Side-chain replacements in a nanobody against an Acinetobacter DUF2750 protein

The target is a DUF2750 domain-containing protein from Acinetobacter. The site consists mostly of loops, with a few helical residues. All structures and binding effects here are predictions from evaluating modelled interfaces, and none is measured.

Target sequence: MFKVLKNIFRKKENNIEIKEAKIIRFEFDNERMIAEYDKIDTRKIYYRDIKSVFIIFYDDYLPIPLWNFVSNESYISISNDYAIDIQSLIEILSNQLEGFDEHSHQEIIKAMGATSGFFHIWMKN

Starting nanobody (VHH) sequence: QLQLVESGGGLVQAGGSMRLSCAASRNIKNDVMGWHRQAPGKQRELVAKIGVYFPAYADSVKGRFTISRDNTKNTVYLQMNSLKVEDTAVYYCAARDNIEREYYWGQGTQVTVSS

Backbone model:
């Protein structure tokens, strides 16, 4: 997980914002999610392997919330400025992630109305 | 490939209202749109943005300003109510292209709030 978190967060000493990954395809079902970034970078994470879910804003002129789903060896980052069925995804997370509860939902609501920050949605105990 | 043209700026008394418009040269329904402003001697700052899902606002304008879009007219609006002298600035329309992830800016429109 720490190696994966380092890959999500770029060094700030270059004054470079966290860059949103350009997603081509995102799919999910009751067991896992799959994200394709470019034609050669496809990632799959099963919900049972997720350790952390958080939302950040990459620092640019029009800040966009970036969802991150993190496992020990991998992560999927998606922005929700696409027409992704985020309500269905939230329902699946509620059912599949033990402890994804009212606090998690309240953090999502805060993030949706924000222009900056780091929002911890859920962490595996 | 995206041109943005602001209109609606001018002089207004404190406590008054003004509506800015930003006409886009193409369909913007999937783009993130926003307004920035720059007061004399200050850095340009985000005022409001509107994406596919939700608008968001700078704290200094929450409750007074409303961003909206009319995708049938390829236009974004900024309704500014309860204007203060501190709102005096050049207001810029901004867009982030959803495909190329490029930023586009309008030429700006001056808003002057007199006491």
């Amino acid at each position: 997980m720490f190696k994966v978190l380092k890959n999500i967060f770029r060094k700030k000493e270059n004054n470079i914002e966290i860059k949103e990954a350009k997603i081509i395809r995102f799919e999910f079902d009751n067991e896992r999610m799959i994200a394709e970034y470019d034609k050669i970078d496809t990632r799959k994470i099963y919900y049972r392997d997720i350790k952390s879910v958080f939302i950040i804003f990459y620092d640019d002129y029009l800040p966009i919330p970036l969802w991150n789903f993190v496992s020990n060896e991998s992560y999927i980052s998606i922005s929700n400025d696409y027409a992704i069925d985020i309500q269905s995804l939230i329902e699946i997370l509620s059912n599949q992630l033990e402890g994804f509860d009212e606090h998690s939902h309240q953090e999502i609501i805060k993030a949706m109305g924000a222009t900056s920050g780091f929002f911890h949605i859920w962490m595996k105990n | 490939q995206l041109q943005l043209v602001e209109s609606g700026g001018g002089l207004v008394q404190a406590g008054g209202s003004m509506r800015l418009s930003c006409a886009a040269s193409r369909n913007i329904k999937n783009d993130v749109m926003g307004w920035h402003r720059q007061a004399p001697g200050k850095q340009r700052e985000l005022v409001a943005k509107i994406g596919v899902y939700f608008p968001a606002y700078a704290d200094s304008v929450k409750g007074r300003f409303t961003i909206s879009r009319d995708n049938t007219k390829n236009t974004v609006y900024l309704q500014m109510n309860s204007l203060k002298v501190e709102d005096t600035a050049v207001y810029y329309c901004a867009a982030r292209d959803n495909i190329e992830r490029e930023y586009y800016w309008g030429q700006g429109t001056q808003v002057t709030v007199s006491s």

Numbering is sequential along each chain and follows no antibody scheme. In the starting design, binder V32, H36, L46, K49, Y103 and W105 gather around the largely hydrophobic target loop from D60 to P65. The binder's CDR2 also reaches target I84 and M112 to A114, while CDR3 meets target E20 and Y82. Each round starts from the best design so far and is compared with it.

Round 1. M33->V in CDR1 is combined with Y53->N and F54->K in CDR2. Binder M33 grazes target L62, Y53 hydrogen-bonds to the backbone of target I84, and F54 rests on target M112. The variant comes out behind in the prediction and is dropped. It has no reliable modelled pose. Exchanging a ring for a charge beside methionine may be costly, but the three effects cannot be separated.

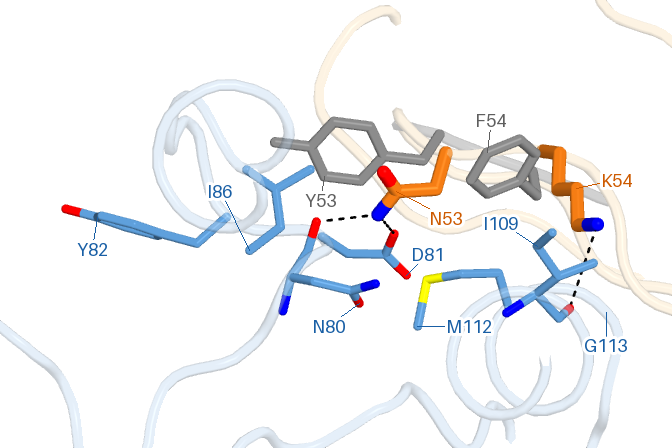
Y53->N and F54->K near target D81, I86 and M112, with old side chains gray, new ones orange and target residues blue. Throughout, dashed lines are the polar contacts of just the one model drawn; the description keeps to bonds found in a majority of the models.

Round 2. Y53->Q alone replaces the tyrosine that bonds to the backbone of target I84. The result is a predicted gain, and Q53 is carried forward. The glutamine only brushes target N80, I84 and I86. Elsewhere, binder R101 gains a hydrogen bond to the backbone of target E20, and binder K49 loses its packing against target L62. These contacts do not clearly explain the gain.

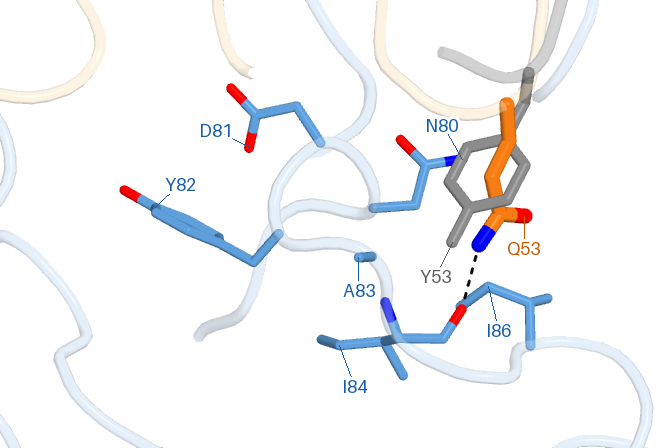
Y53->Q beside target N80, I84 and I86.

Round 3. P55->I replaces a CDR2 proline in light contact with target M112 and G113. The variant scores above the best design so far and takes its place. Isoleucine touches the same residues just as lightly, but binder K49 now bonds to the backbone of target A114, and binder F54 settles against target I64 and P65. Removing proline's backbone constraint may let these neighbours fit better.

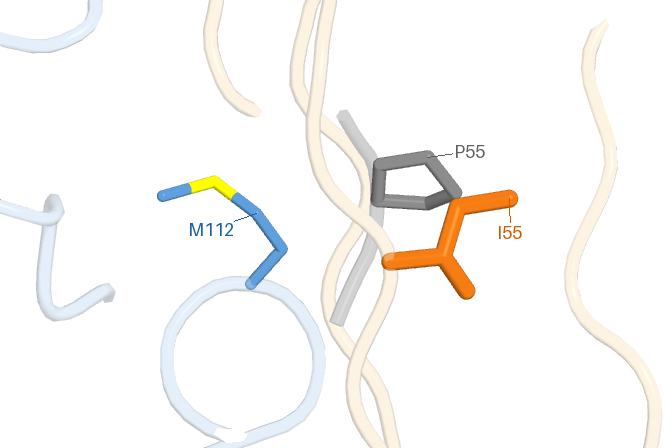
P55->I next to target M112.

Round 4. F54->M is paired with A95->P in CDR3. Binder F54 lies against target I64, P65, N80 and M112, while A95 grazes target L62. A large predicted loss follows, and neither replacement is kept. No dependable pose emerges. Methionine may fill the ring's space poorly, or proline may distort the base of CDR3.

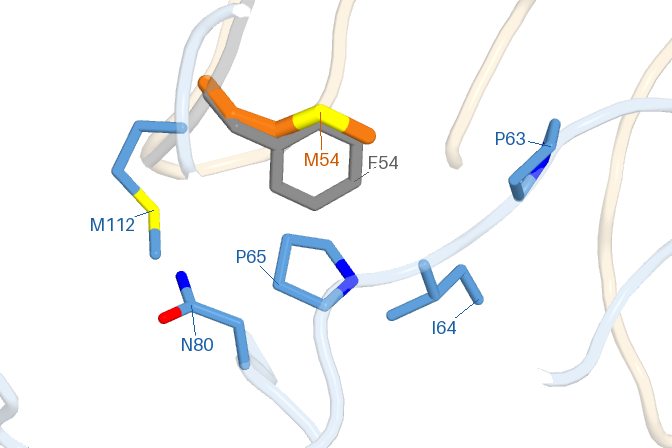
F54->M among target I64, P65, N80 and M112, with the variant laid onto the earlier design's pose.

Round 5. CDR2 receives K49->L, I55->Q and A56->L. Binder K49 bonds to the backbone of target P63 and A114 and lies against target P63 and T115. Binder I55 brushes target M112 and G113, and A56 sits on target G113 and A114. The variant is expected to be a far weaker binder and is set aside. Its pose is uncertain, but leucine cannot make lysine's side-chain hydrogen bonds and may be too bulky at position 56. No single replacement can be blamed.

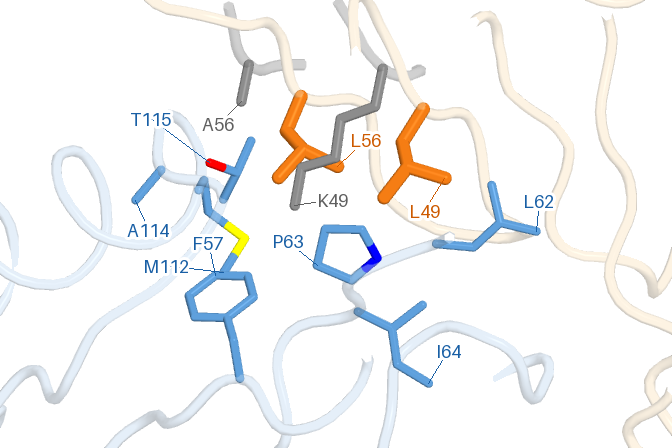
K49->L and A56->L near target P63, A114 and T115.

Round 6. V52->T in CDR2 accompanies N98->I in CDR3. Both original residues lean on target Y82, and N98 also hydrogen-bonds to it. The pair comes out ahead in the prediction and is carried forward. T52 stays against target Y82, while I98 contacts target I64 and D81. Binder R96 gains a salt bridge with target D60 and packing against target L62, which binder Y103 loses. The added hydrophobic contact or the new role of R96 may help, though neither replacement is tested alone.

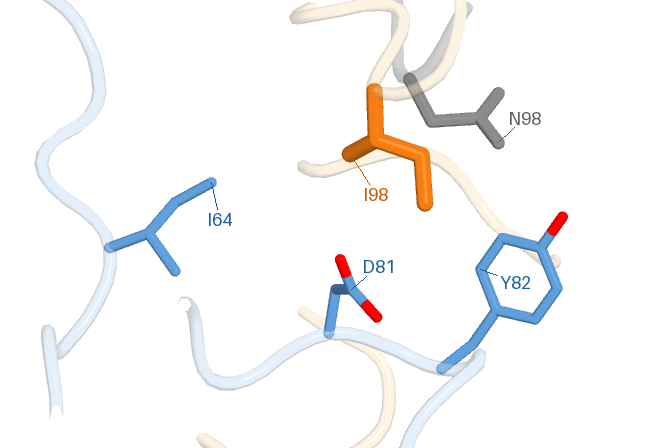
N98->I beside target I64, D81 and Y82.

Round 7. CDR3 receives I98->A, E100->T and R101->D. Binder I98 contacts target I64 and D81, E100 has no lasting partner, and R101 bonds to the backbone of target E20 and lies against target K22. Together the replacements are predicted to be helpful, and all are kept. A98 rests on target Y82, T100 remains free, and D101 forms a salt bridge with target K22. Binder Q53 gains a bond to the backbone of target I86, and binder Y103 returns to target L62 and bonds to its backbone. Swapping a positive charge for a negative one beside lysine is a plausible reason, although it is not isolated.

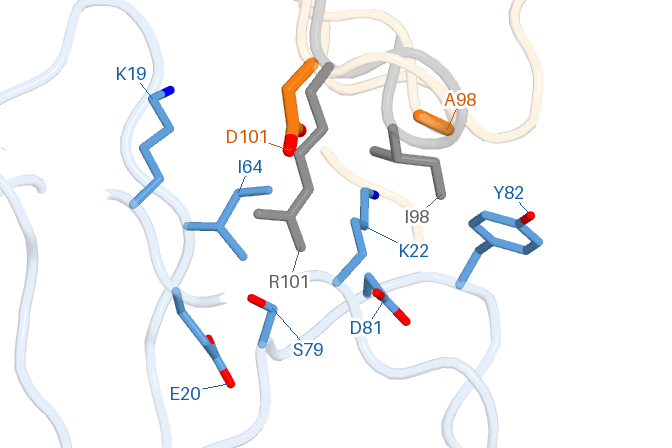
R101->D and I98->A near target E20, K22, I64 and Y82.

Round 8. Y103->F removes the hydroxyl from a CDR3 tyrosine that lies along target D60, Y61 and L62 and hydrogen-bonds to target D60 and the L62 backbone. The replacement is predicted to be harmless but no better, so Y103 stays. Phenylalanine keeps the packing without the hydrogen bonds, and binder A94 gains contact with target L62. The ring appears to matter more than its hydroxyl.

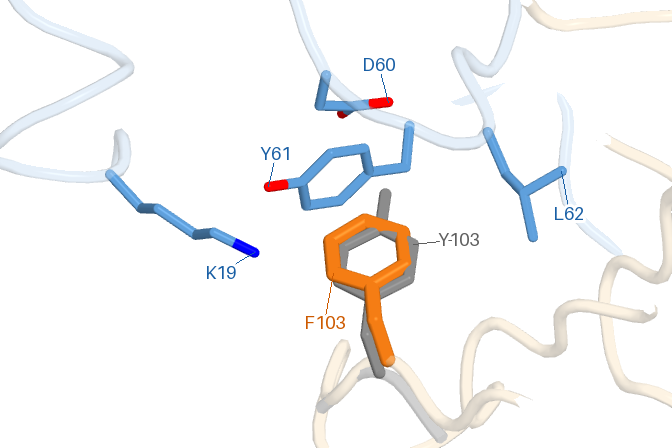
Y103->F against target D60, Y61 and L62.

Round 9. I99->E changes a CDR3 residue that only skims target K22 and Y82. The variant scores about level with the best design so far, and I99 remains. Glutamate hydrogen-bonds to target Y82, but at the edge of the interface such a bond may merely replace one to water.

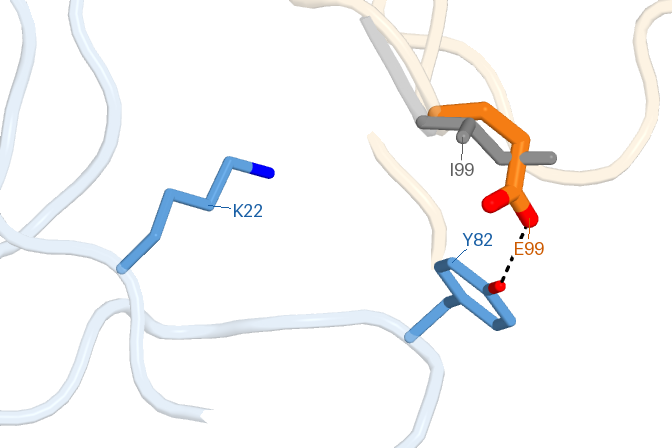
I99->E beside target K22 and Y82.

Round 10. Q53->H is combined with Y103->N. Binder Q53 by now bonds to the backbone of target D81, I84 and I86 and rests on target I86, while Y103 covers target D60 to L62. The pair scores below the best design so far and is dropped. H53 still bonds to target D81 and I84, but N103 contacts only target Y61. The salt bridges from binder R96 to target D60 and from binder D101 to target K22 disappear. Losing the large ring may unsettle CDR3, though H53 could contribute.

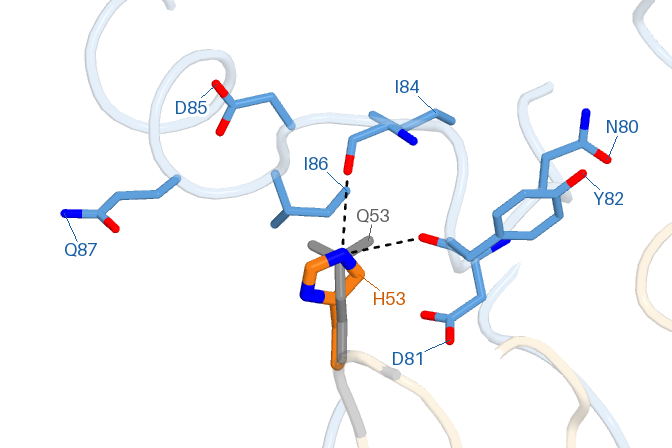
Q53->H among target D81, I84 and I86.

Round 11. N30->S in CDR1 accompanies R96->S in CDR3. Binder N30 rests on target Y82. Binder R96 pairs with target D60, bonds to the backbone of target L62, and lies across target L62 and I64. The variant comes out far behind in the prediction and is discarded. S30 only grazes target Y82 and S96 only grazes target L62, on which binder Y103 also loses its hold. Loss of arginine's charge and reach is the likelier cause, but the effects are not separated.

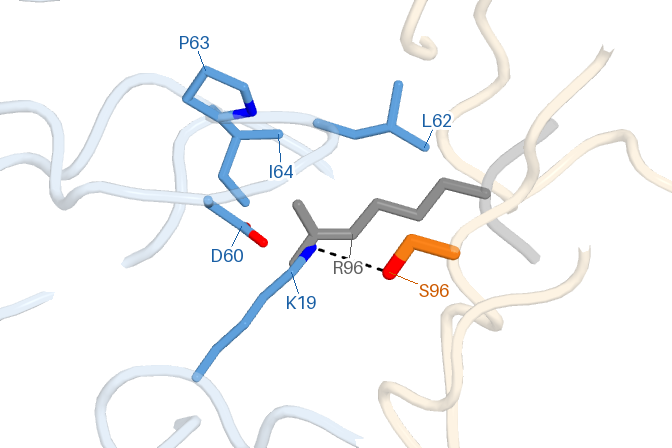
R96->S near target D60, L62 and I64.

Round 12. Q53->L, A95->M and Y103->H are made together. Binder Q53 bonds to the backbone of target D81, I84 and I86, A95 brushes target L62, and Y103 spans target D60 to L62. The combination is predicted to be harmful and is not kept. L53 rests on target I86 and Q87, the M95 backbone bonds to target Y61, and H103 contacts only target Y61. The same salt bridges vanish as in round 10, which again suggests, without isolating it, a need for a larger ring at position 103.

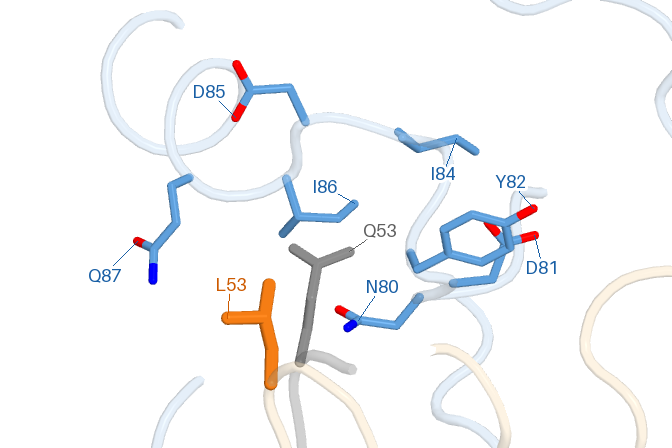
Q53->L beside target D81, I86 and Q87.

Round 13. F54->Y adds a hydroxyl to the ring that sits against target I64, P65 and M112. The outcome is a predicted loss, so F54 stays. Tyrosine keeps the same partners, and the contacts do not explain the result. One possibility is that this nonpolar patch accommodates a hydroxyl poorly.

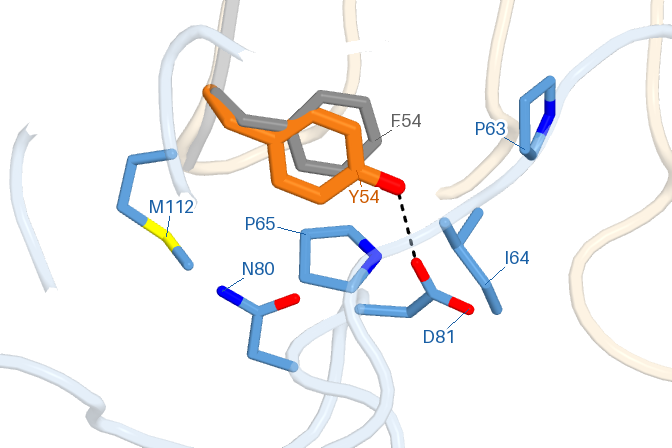
F54->Y among target I64, P65 and M112.

Round 14. I99->P puts proline where isoleucine lightly touches target K22 and Y82. The prediction is essentially unchanged, and I99 is retained. Proline only grazes target K22, while binder T52 and F54 gain contacts with target D81. CDR3 seems to tolerate a constrained backbone here.

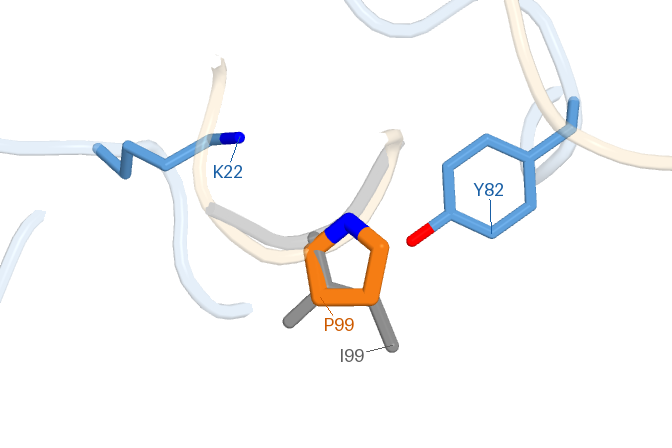
I99->P near target K22 and Y82.

Round 15. I99->D places a short acidic side chain at the same position, on the fringe of target K22 and Y82. The replacement is predicted to be neutral and is not adopted. Like glutamate, aspartate hydrogen-bonds to target Y82. Similar outcomes for such different residues suggest that this side chain contributes little.

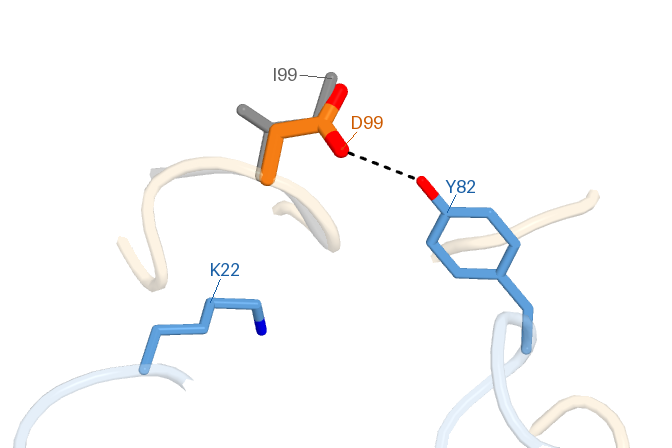
I99->D next to target K22 and Y82.

Round 16. Q53->Y restores the starting residue in place of the glutamine bonded to the backbone of target D81, I84 and I86. The variant comes out about even in the prediction, and Q53 stays. Tyrosine rests on target I86 without those bonds. The advantage of glutamine in round 2 therefore seems to depend on the surrounding sequence, which has since changed.

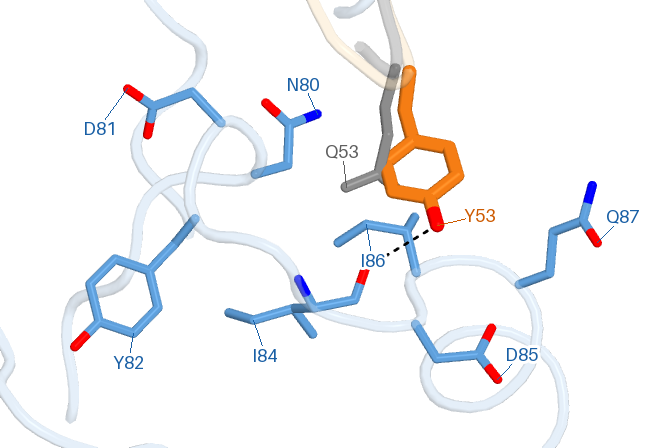
Q53->Y beside target D81, I84 and I86.

Round 17. Q53->W exchanges the same backbone-bonding glutamine for tryptophan. The variant is expected to bind about equally well, so Q53 remains. Tryptophan spreads across target P65, W67, I86 and M112. Binder V32 and F54 gain contact with target D81, while binder N30 and T52 leave target Y82. Broader hydrophobic packing may offset what is lost.

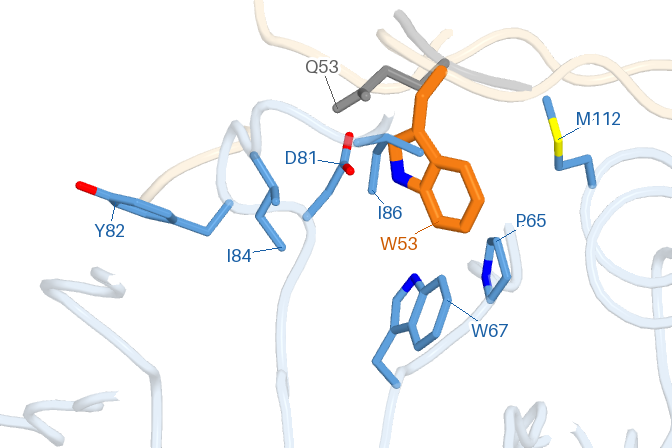
Q53->W among target P65, W67, I86 and M112.

The best design overall is that of round 7, which is expected to be a far stronger binder than the start. It carries V52->T, Y53->Q, P55->I, N98->A (by way of isoleucine), E100->T and R101->D, and its interface is modelled with confidence.

Final sequence: QLQLVESGGGLVQAGGSMRLSCAASRNIKNDVMGWHRQAPGKQRELVAKIGTQFIAYADSVKGRFTISRDNTKNTVYLQMNSLKVEDTAVYYCAARDAITDEYYWGQGTQVTVSS

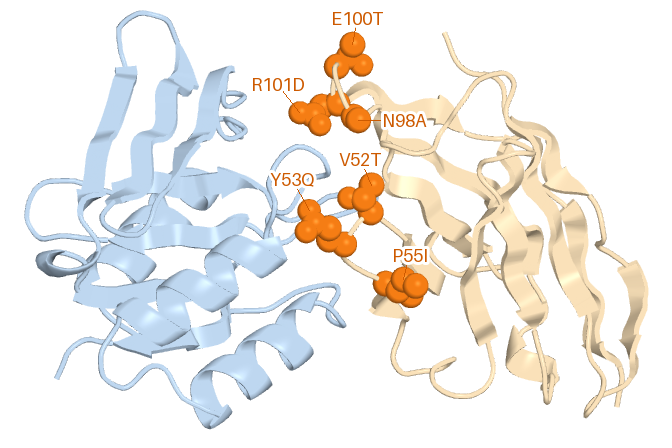
The final complex, with the target pale blue, the binder pale orange and side chains that differ from the start as orange spheres.

The predictions favor a binder that encloses the target loop from D60 to P65. Binder V32, H36, L46 and W105 line this loop, although none is varied here. Position 103 is best served by tyrosine or phenylalanine, and position 54 by phenylalanine against target I64, P65 and M112. Evidence from combined replacements also favors arginine at 96 facing target D60, aspartate at 101 facing target K22, lysine at 49 bonding to the target backbone, and a small residue at 56. Isoleucine is preferred to proline at 55. Position 99 is permissive, and in the final design position 53 accepts glutamine, tyrosine or tryptophan.

The clearest single thing to avoid is an added hydroxyl on the ring at binder position 54. The predictions also disfavor combinations that remove that ring, shrink the side chain at 96 or 103, put proline at 95, or place leucines at 49 and 56.